Fitting a nanobody to the N-terminal domain of BetR

Arginine and lysine make awkward binding partners. Their charged tips are comfortable in water, while their long stems are greasy, so a binder that buries them must provide for both. This is the problem posed by a largely helical site on the BetR N-terminal domain-containing transcription regulator of Microbacterium, where such residues lie among alanines, threonines and a valine.

The target sequence is: MQTEAYGFHMNTTIEVATRIKAAIETAERTPTWVGRKAAIALTTLNRKLDGGADFTVGEVHRIAVALRVPTASLLPDDFFEQAVA

The starting binder, a 121-residue nanobody, is: QVQLQESGGGLVQPGGSLRLSCAASGRIDSDDDMSWFRQAPGKEREFVATAYWSDGYVFYADSVQGRFTVSRDNAKNTVYLQMNSLKPEDTAVYYCAIDKYSGTSDEPDYWGQGTQVTVSS

Predicted complex (target, then binder):
């Protein structure tokens, strides 16, 4: 996270990546396994897990399905996620 | 053990359609996923589609999205891959595979023998 005067404008990207990493560890899987199940190239997956770009909504959903977790658990609580609807 | 048998491959002209079947002999649990992969000569095997049985979701590789459709017949323990608007780059051996949710491997647990799809004018 950056500590610049403008705050942490990248928080959503990092929070989603952090939640996905934690879910992978809890499920006792690997990024390789997740990439295969969610059809995300491993290099792309690793870059996004490191905060290099946002996961798309479709990617978050596929990862959640592969890991057998609610999609909402991979998204920040305060952002209008699909589960609010 | 589970044995998988693909069928329905063949030769088709560009723009044509084929329907592949993957029949499983043995028990498929509701937590298991069935996937389609393909391998063109000289290339690595690549993902095509996965049917996630737990919630009925089907996901497709970008290269086939909108052209391929997966469907399932639970009574027959069979998954289908409907391939429309076929292109020469779809030419490959198509494999179905099963991932047991309880499995810990980075690879699918069971593979079929493959069925050849050739798209050429």
């Amino acid at each position: 996270m950056q500590t610049e005067a403008y705050g942490f404008h990248m928080n959503t990207t990092i929070e989603v990546a952090t939640r996905i990493k934690a879910a992978i560890e809890t499920a006792e899987r690997t990024p390789t396994w997740v990439g295969r199940k969610a059809a995300i190239a491993l290099t792309t997956l690793n870059r996004k897990l490191d905060g290099g770009a946002d996961f798309t909504v479709g990617e978050v959903h596929r990862i959640a399905v592969a890991l057998r977790v609610p999609t909402a658990s991979l998204l920040p609580d305060d952002f209008f996620e699909q589960a609010v609807a | 053990q589970v044995q998988l048998q693909e069928s329905g491959g063949g030769l088709v002209q560009p723009g044509g359609s084929l329907r592949l079947s993957c029949a499983a002999s043995g028990r498929i649990d509701s937590d298991d996923d069935m996937s389609w992969f393909r391998q063109a000569p000289g290339k690595e095997r690549e993902f095509v589609a996965t049917a996630y049985w737990s919630d009925g979701y089907v996901f497709y590789a970008d290269s086939v999205q909108g052209r391929f459709t997966v469907s399932r017949d639970n009574a027959k323990n069979t998954v289908y891959l409907q391939m429309n608007s076929l292109k020469p780059e779809d030419t490959a051996v198509y494999y179905c595979a099963i991932d047991k949710y309880s499995g810990t491997s980075d690879e699918p647990d069971y593979w079929g023998q493959g069925t050849q799809v050739t798209v050429s004018s």

All structures and effects on binding described here are a prediction model's estimates, plausible perhaps, but never measured. Numbering runs sequentially along each chain and follows no antibody scheme. Edits are always in the binder, and the residues they touch belong to the target. Each mutant is made from the best design so far, called the reference, and compared with it. Edits carry forward only when a mutant becomes the reference.

The first mutant combines F59Q in CDR2 with G103L and D106F in CDR3. The starting design has no reliable placement on the target, so the old residues have no assignable contacts. The predicted effect is negative. The mutant's placement is also uncertain, leaving no structural explanation.

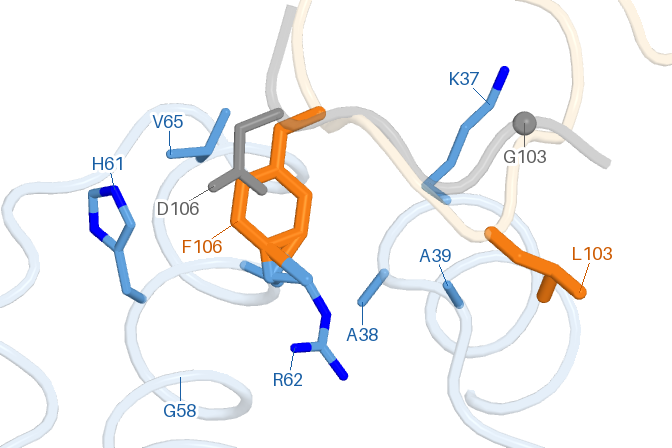
Edits D106F and G103L near target K37, A38, H61, R62 and V65, with the old binder laid onto the new pose; old side chains are gray, new ones orange and target residues blue. The close-ups each come from a single predicted structure, whose polar contacts are dashed; only those that persist from model to model count as bonds in the text.

Y52H and Y57R replace two CDR2 tyrosines, again without known partners. The pair is predicted to be harmless but no help. Docking remains uncertain, and the starting design stays the reference.

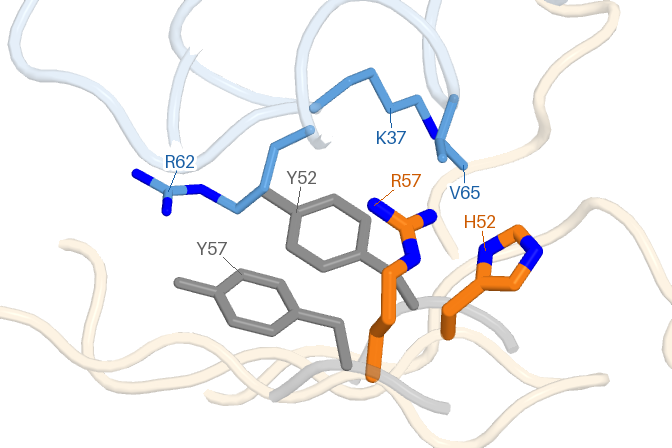
Y52H and Y57R with target K37, R62 and V65, the old binder laid onto the new pose.

Next come D31Y in CDR1, Y57E in CDR2 and T104D in CDR3, in the same unplaced reference. The calculation disfavors this mutant. It adds net negative charge, but without a trustworthy complex no reason can be assigned.

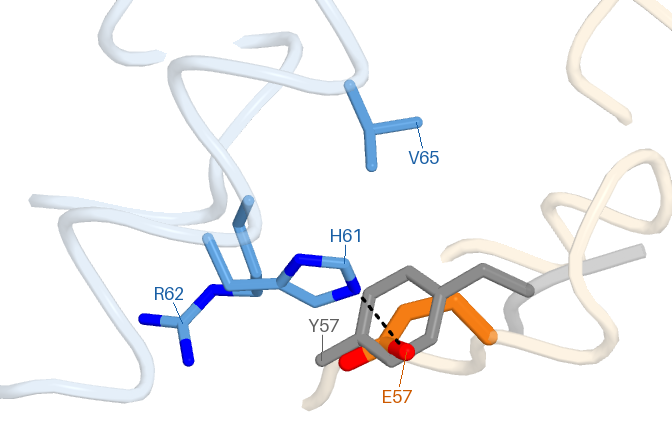
Y57E with target H61, R62 and V65.

D55N turns a CDR2 aspartate, also without defined contacts, into its neutral amide. This edit is predicted to strengthen binding greatly, and the mutant becomes the reference. The binder now settles into a defined position, although N55 itself only grazes target V65. So faint a contact cannot explain the gain. Possibly a charge is costly beside this hydrophobic residue, or the amide suits the shape of the loop.

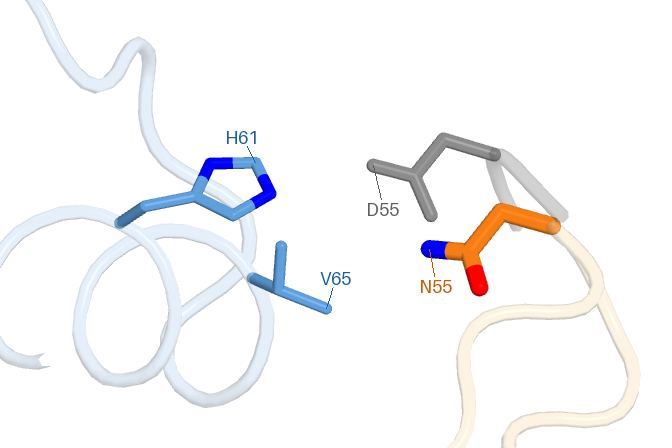
D55N with target H61 and V65.

G103F puts a large ring on a CDR3 residue whose backbone hydrogen bonds to target R29. It is predicted to impair binding. The hydrogen bond survives, but the ring finds no partner, and binder D31 stops packing against target R68. The bulk may disturb the loop while earning nothing in return.

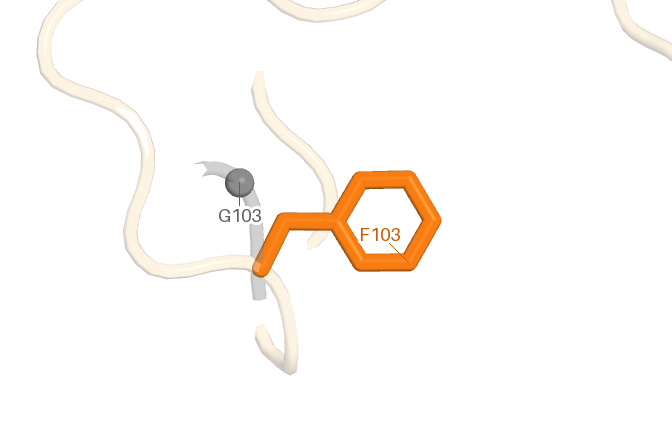
G103F, with no target residue close enough to be drawn.

The next mutant pairs Y52W with F59Q. Binder Y52 hydrogen bonds to the backbone of target K37 and rests against K37, V65 and A66, while binder F59 lies against A38, R62 and V65. The predicted effect is strongly negative. W52 has no stable contact, and Q59 touches A39 instead. Binder Y101 gains packing on target W33, but binder D31, F37 and F47 each lose a contact. The original rings probably fit this shallow hydrophobic patch in a way that their replacements together cannot.

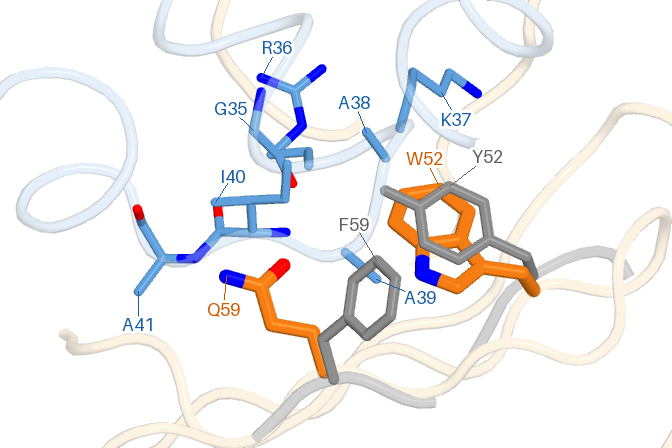
F59Q and Y52W with target R36, K37, A38 and A39, the old binder laid onto the new pose.

D31S, N55S and Y57R are made together. In the reference, D31 meets target R68 through packing, a salt bridge and a backbone hydrogen bond, N55 brushes V65, and Y57 covers H61 and V65. The mutant is predicted to weaken binding. S31 keeps only the backbone bond, S55 has no lasting contact, and R57 retains H61 alone. Both the lost charge pair and the reduced cover over V65 could contribute.

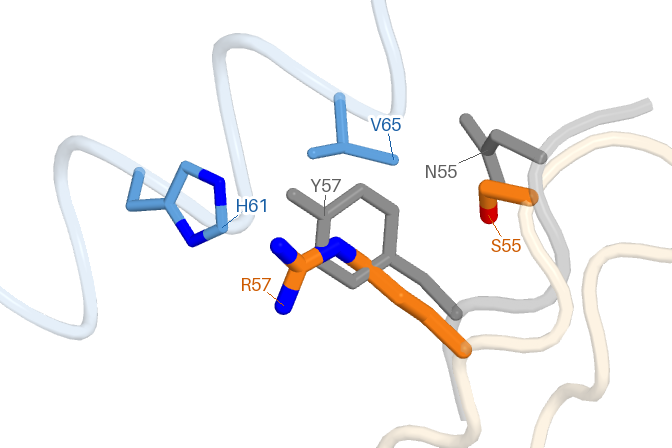
Y57R and N55S with target H61 and V65.

Another mutant carries T50Y, D99Y and D106Q. Binder T50 lightly touches target R36 and K37, and D99 forms salt bridges to both. D106 hydrogen bonds to T30, packs against T30 and T32, and makes a backbone hydrogen bond with R36. The combination is predicted to be very harmful, and the complex can no longer be placed reliably. Removing two acids and adding two bulky rings plausibly leaves the basic pair both crowded and short of countercharge.

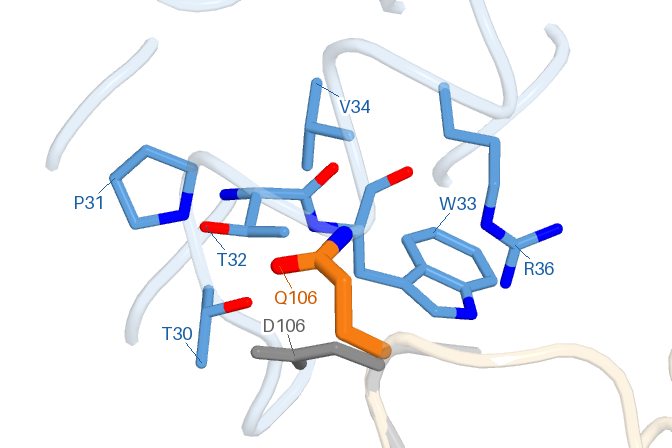
D106Q with target T30, T32, W33 and R36, the mutant laid onto the earlier design's pose.

S35D changes a CDR1 serine that just reaches target R36, and T104M changes a CDR3 threonine with no regular partner. The calculation strongly favors this mutant, which becomes the reference. D35 forms salt bridges with R36 and K37, while M104 skims E28 and R29. Binder T50 now packs on and hydrogen bonds to K37, and Y52 reaches R68, although D31 loses its packing and salt bridge there. One carboxylate serving two positive charges is the likeliest source of the gain, but the edits are not tested apart.

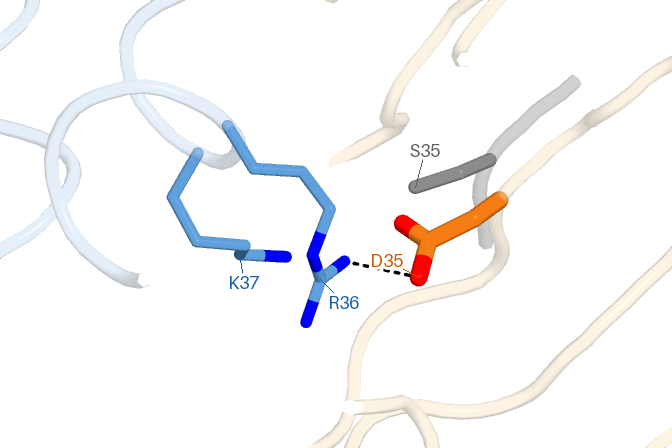
S35D with target R36 and K37.

Y52T shortens the residue lying against target K37, V65, A66 and now R68, and D106R reverses the charge of the one held at T30, T32 and R36. Binding is predicted to weaken sharply, and no dependable pose remains. Threonine probably cannot span the tyrosine's patch, and arginine may be repelled by the basic surroundings.

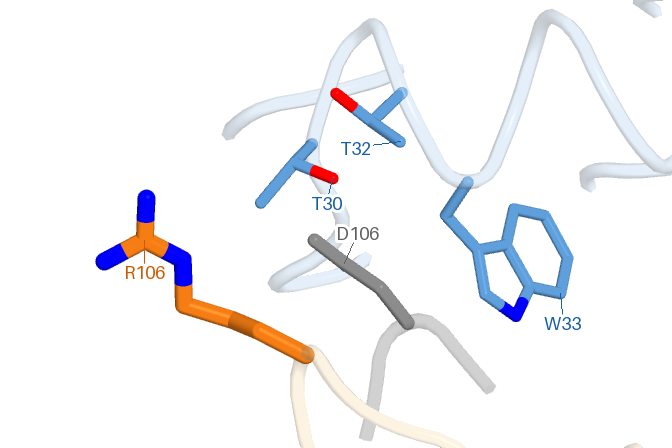
D106R with target T30, T32 and W33.

D31L, Y52G and Y57A alter the residue whose backbone bonds to target R68 and both tyrosines around V65. The predicted effect is negative and large, and the binder's position becomes uncertain. Two rings are removed almost entirely, so loss of hydrophobic contact is a reasonable inference, though D31L may share the blame.

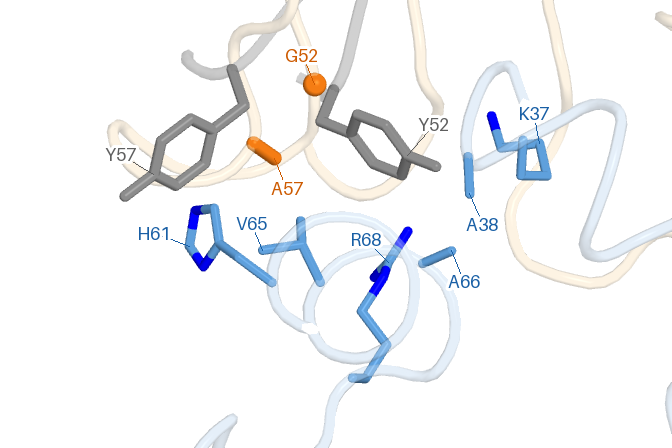
Y52G and Y57A with target K37, A38, H61, V65, A66 and R68.

Next are Y57F, Y101S and D106N. Binder Y57 covers target H61 and V65, Y101 packs on R68 and makes a backbone hydrogen bond with R29, and D106 sits against T30, T32 and R36. The calculation heavily disfavors the mutant. F57 and S101 only graze A39 and R68, respectively. N106 keeps the backbone bond to R36, packs on R29 and T30, and bonds to the backbone of T30. Target K37 loses its bonds to binder D35 and T50, and R68 loses Y52. The interface appears to shift, even though two of the edits look conservative.

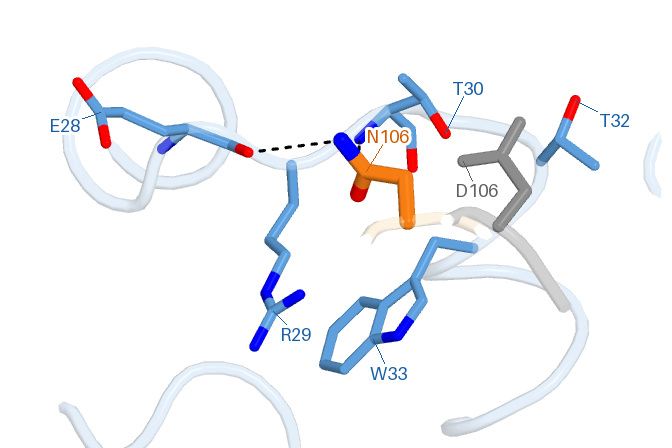
D106N with target E28, R29, T30, T32 and W33.

F59S and Y101V replace the ring against target A38, R62 and V65 and the ring against R68. They are predicted to impair binding severely, and the model cannot settle on a complex. Smaller side chains presumably leave gaps at both places.

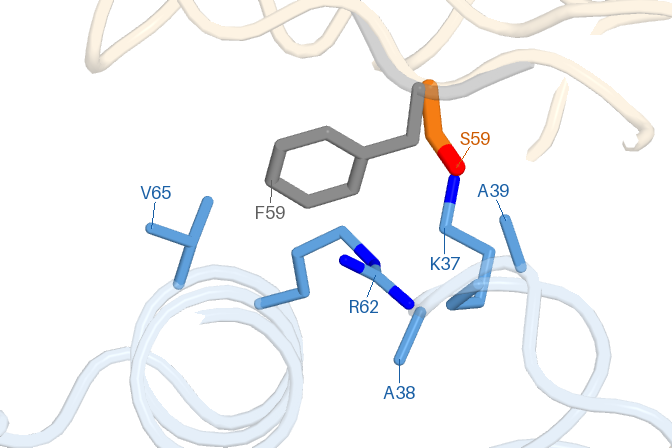
F59S with target K37, A38, A39, R62 and V65, the mutant laid onto the earlier design's pose.

G103W, D106L and P108Q all fall in CDR3. G103 makes its backbone bond to target R29, D106 engages T30, T32 and R36, and P108 leans on R36. This set is predicted to be highly harmful and yields no credible pose. Leucine cannot make side-chain hydrogen bonds, and replacing glycine and proline may also reshape the loop.

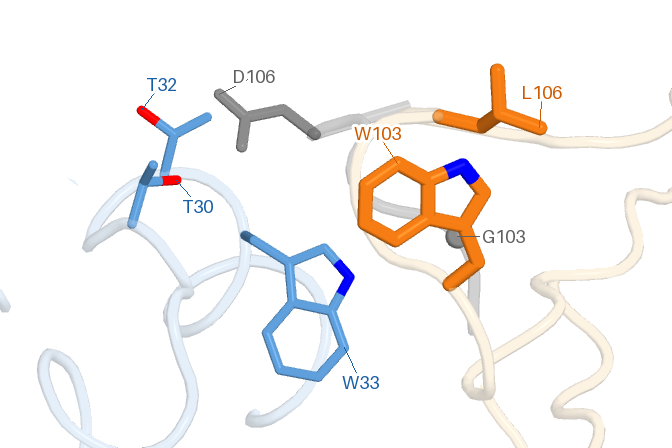
D106L and G103W with target T30, T32 and W33, the mutant laid onto the earlier design's pose.

D35E lengthens the acid bridging target R36 and K37. It comes with G103S, at the backbone bond to R29, and M104F, where methionine skims E28 and R29. The mutant is predicted to improve binding and becomes the reference. E35 keeps both salt bridges, and S103 has no steady contact. F104 and binder Y101 now pack on R29, and D31 regains its salt bridge to R68, while Y52 loses touch with R68. Aromatic faces suit arginine's flat, charged group, so better cover of R29 may explain the gain, though no edit is isolated.

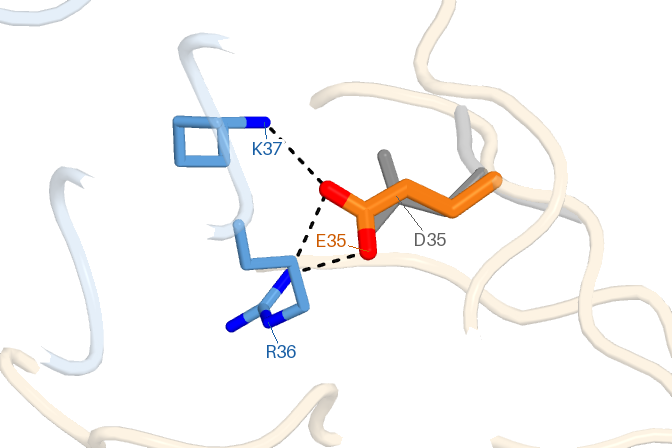
D35E with target R36 and K37.

T50D replaces the threonine that packs on and hydrogen bonds to target K37, and F104N replaces the ring on R29. The predicted effect is strongly negative. D50 does form a salt bridge with K37, and binder S103 gains a backbone bond to R29. However, N104 only brushes E28 and R29, and Y101 no longer packs on R29. Uncovering that arginine may be costly, as may crowding another acid beside binder D33, E35 and D99, which already pair with K37.

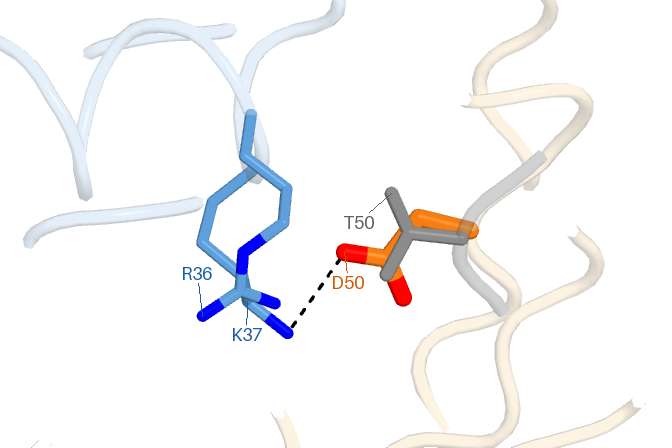
T50D with target R36 and K37.

Y57D and Y101I change the tyrosine on target H61 and V65 and the one now packed against R29, W33 and R68. Together they are predicted to weaken binding. D57 makes only glancing contact with its old partners. I101 keeps the backbone bond to R29 but packs on R68 alone. Binder Y52 regains R68, while D31 loses its salt bridge. Neither replacement seems to offer the breadth of a ring.

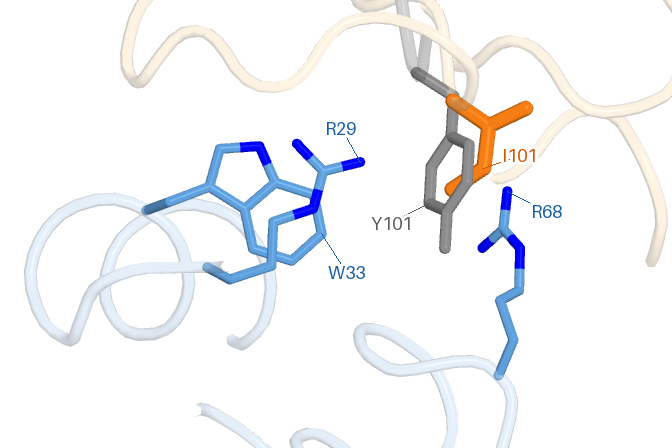
Y101I with target R29, W33 and R68.

E35K, made alone, reverses the charge that pairs with target R36 and K37. The calculation strongly disfavors it, and the binder loses its defined placement. Lysine cannot keep those salt bridges and would face two like charges, so repulsion is the natural inference.

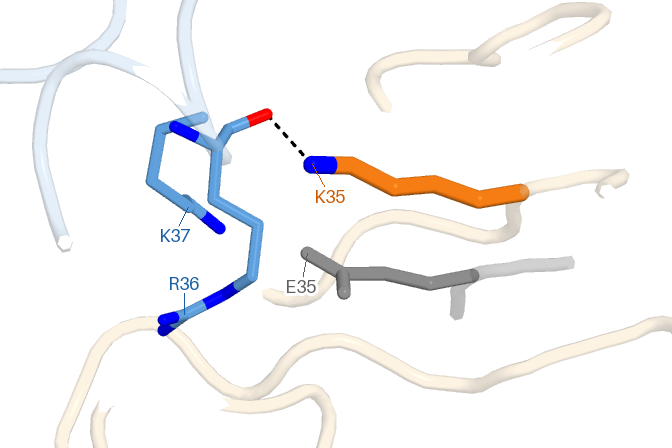
E35K with target R36 and K37.

Y52R replaces the tyrosine on target K37, V65 and A66, and S105W enlarges a serine that lightly touches R29, W33 and R36. This pair is predicted to be very harmful. R52 packs on V65 and R68 and bonds to the backbone of V65, but brings its positive charge close to R68. W105 only skims R29 and W33. Binder F59, Y101 and S103 each gain a contact, yet T50 loses K37 and F47 loses R36. Repulsion and a looser hold on the basic pair probably outweigh the gains.

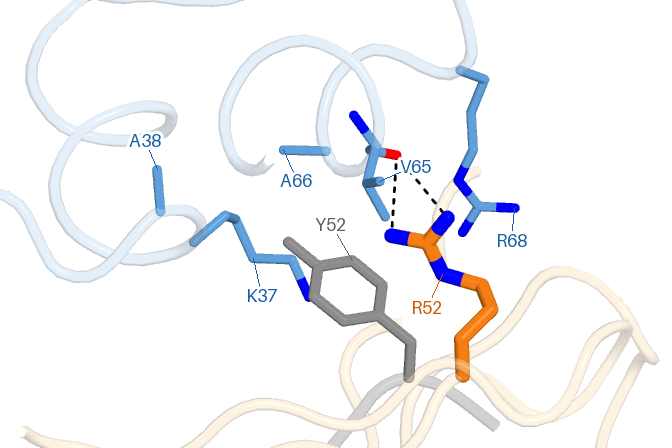
Y52R with target K37, A38, V65, A66 and R68.

The best design overall is therefore the last reference, which differs from the start by S35E, D55N, G103S and T104F. It is predicted to bind far more strongly than the starting design, and its interface is modelled with confidence.

Its sequence is: QVQLQESGGGLVQPGGSLRLSCAASGRIDSDDDMEWFRQAPGKEREFVATAYWSNGYVFYADSVQGRFTVSRDNAKNTVYLQMNSLKPEDTAVYYCAIDKYSSFSDEPDYWGQGTQVTVSS

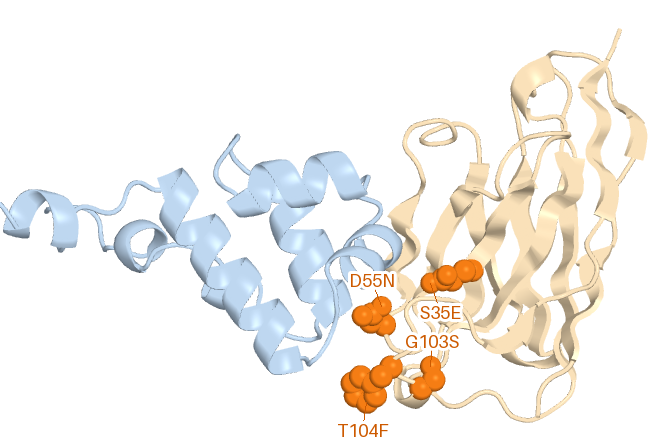
The whole final complex, with the target pale blue, the binder pale orange and side chains that differ from the start shown as orange spheres.

For this target, the predictions favor acids directed at the basic residues, with aromatic rings around them. Target R36 and K37 form the center. Binder E35 and D99 pair with both, and D33 pairs with K37. Either aspartate or glutamate serves at binder position 35. Neutral T50 hydrogen bonds to K37, while framework F37 and F47 join P108 in packing on R36. The target's patch around V65 suits binder Y52, Y57 and F59, with asparagine preferred to aspartate at nearby position 55. Target R29 is covered by binder Y101 and F104, target R68 is met by Y101 and the acid D31, and target T30 hydrogen bonds to binder D106.

The calculations argue against a positive charge at binder position 35 and a bulky ring at 103. Less directly, since these edits come in groups, they also discourage arginine at 52 or 106, shrinking the interface rings, replacing D99 or D106, and adding a further acid at 50. Charge pairing appears to pay best when the surrounding packing is preserved.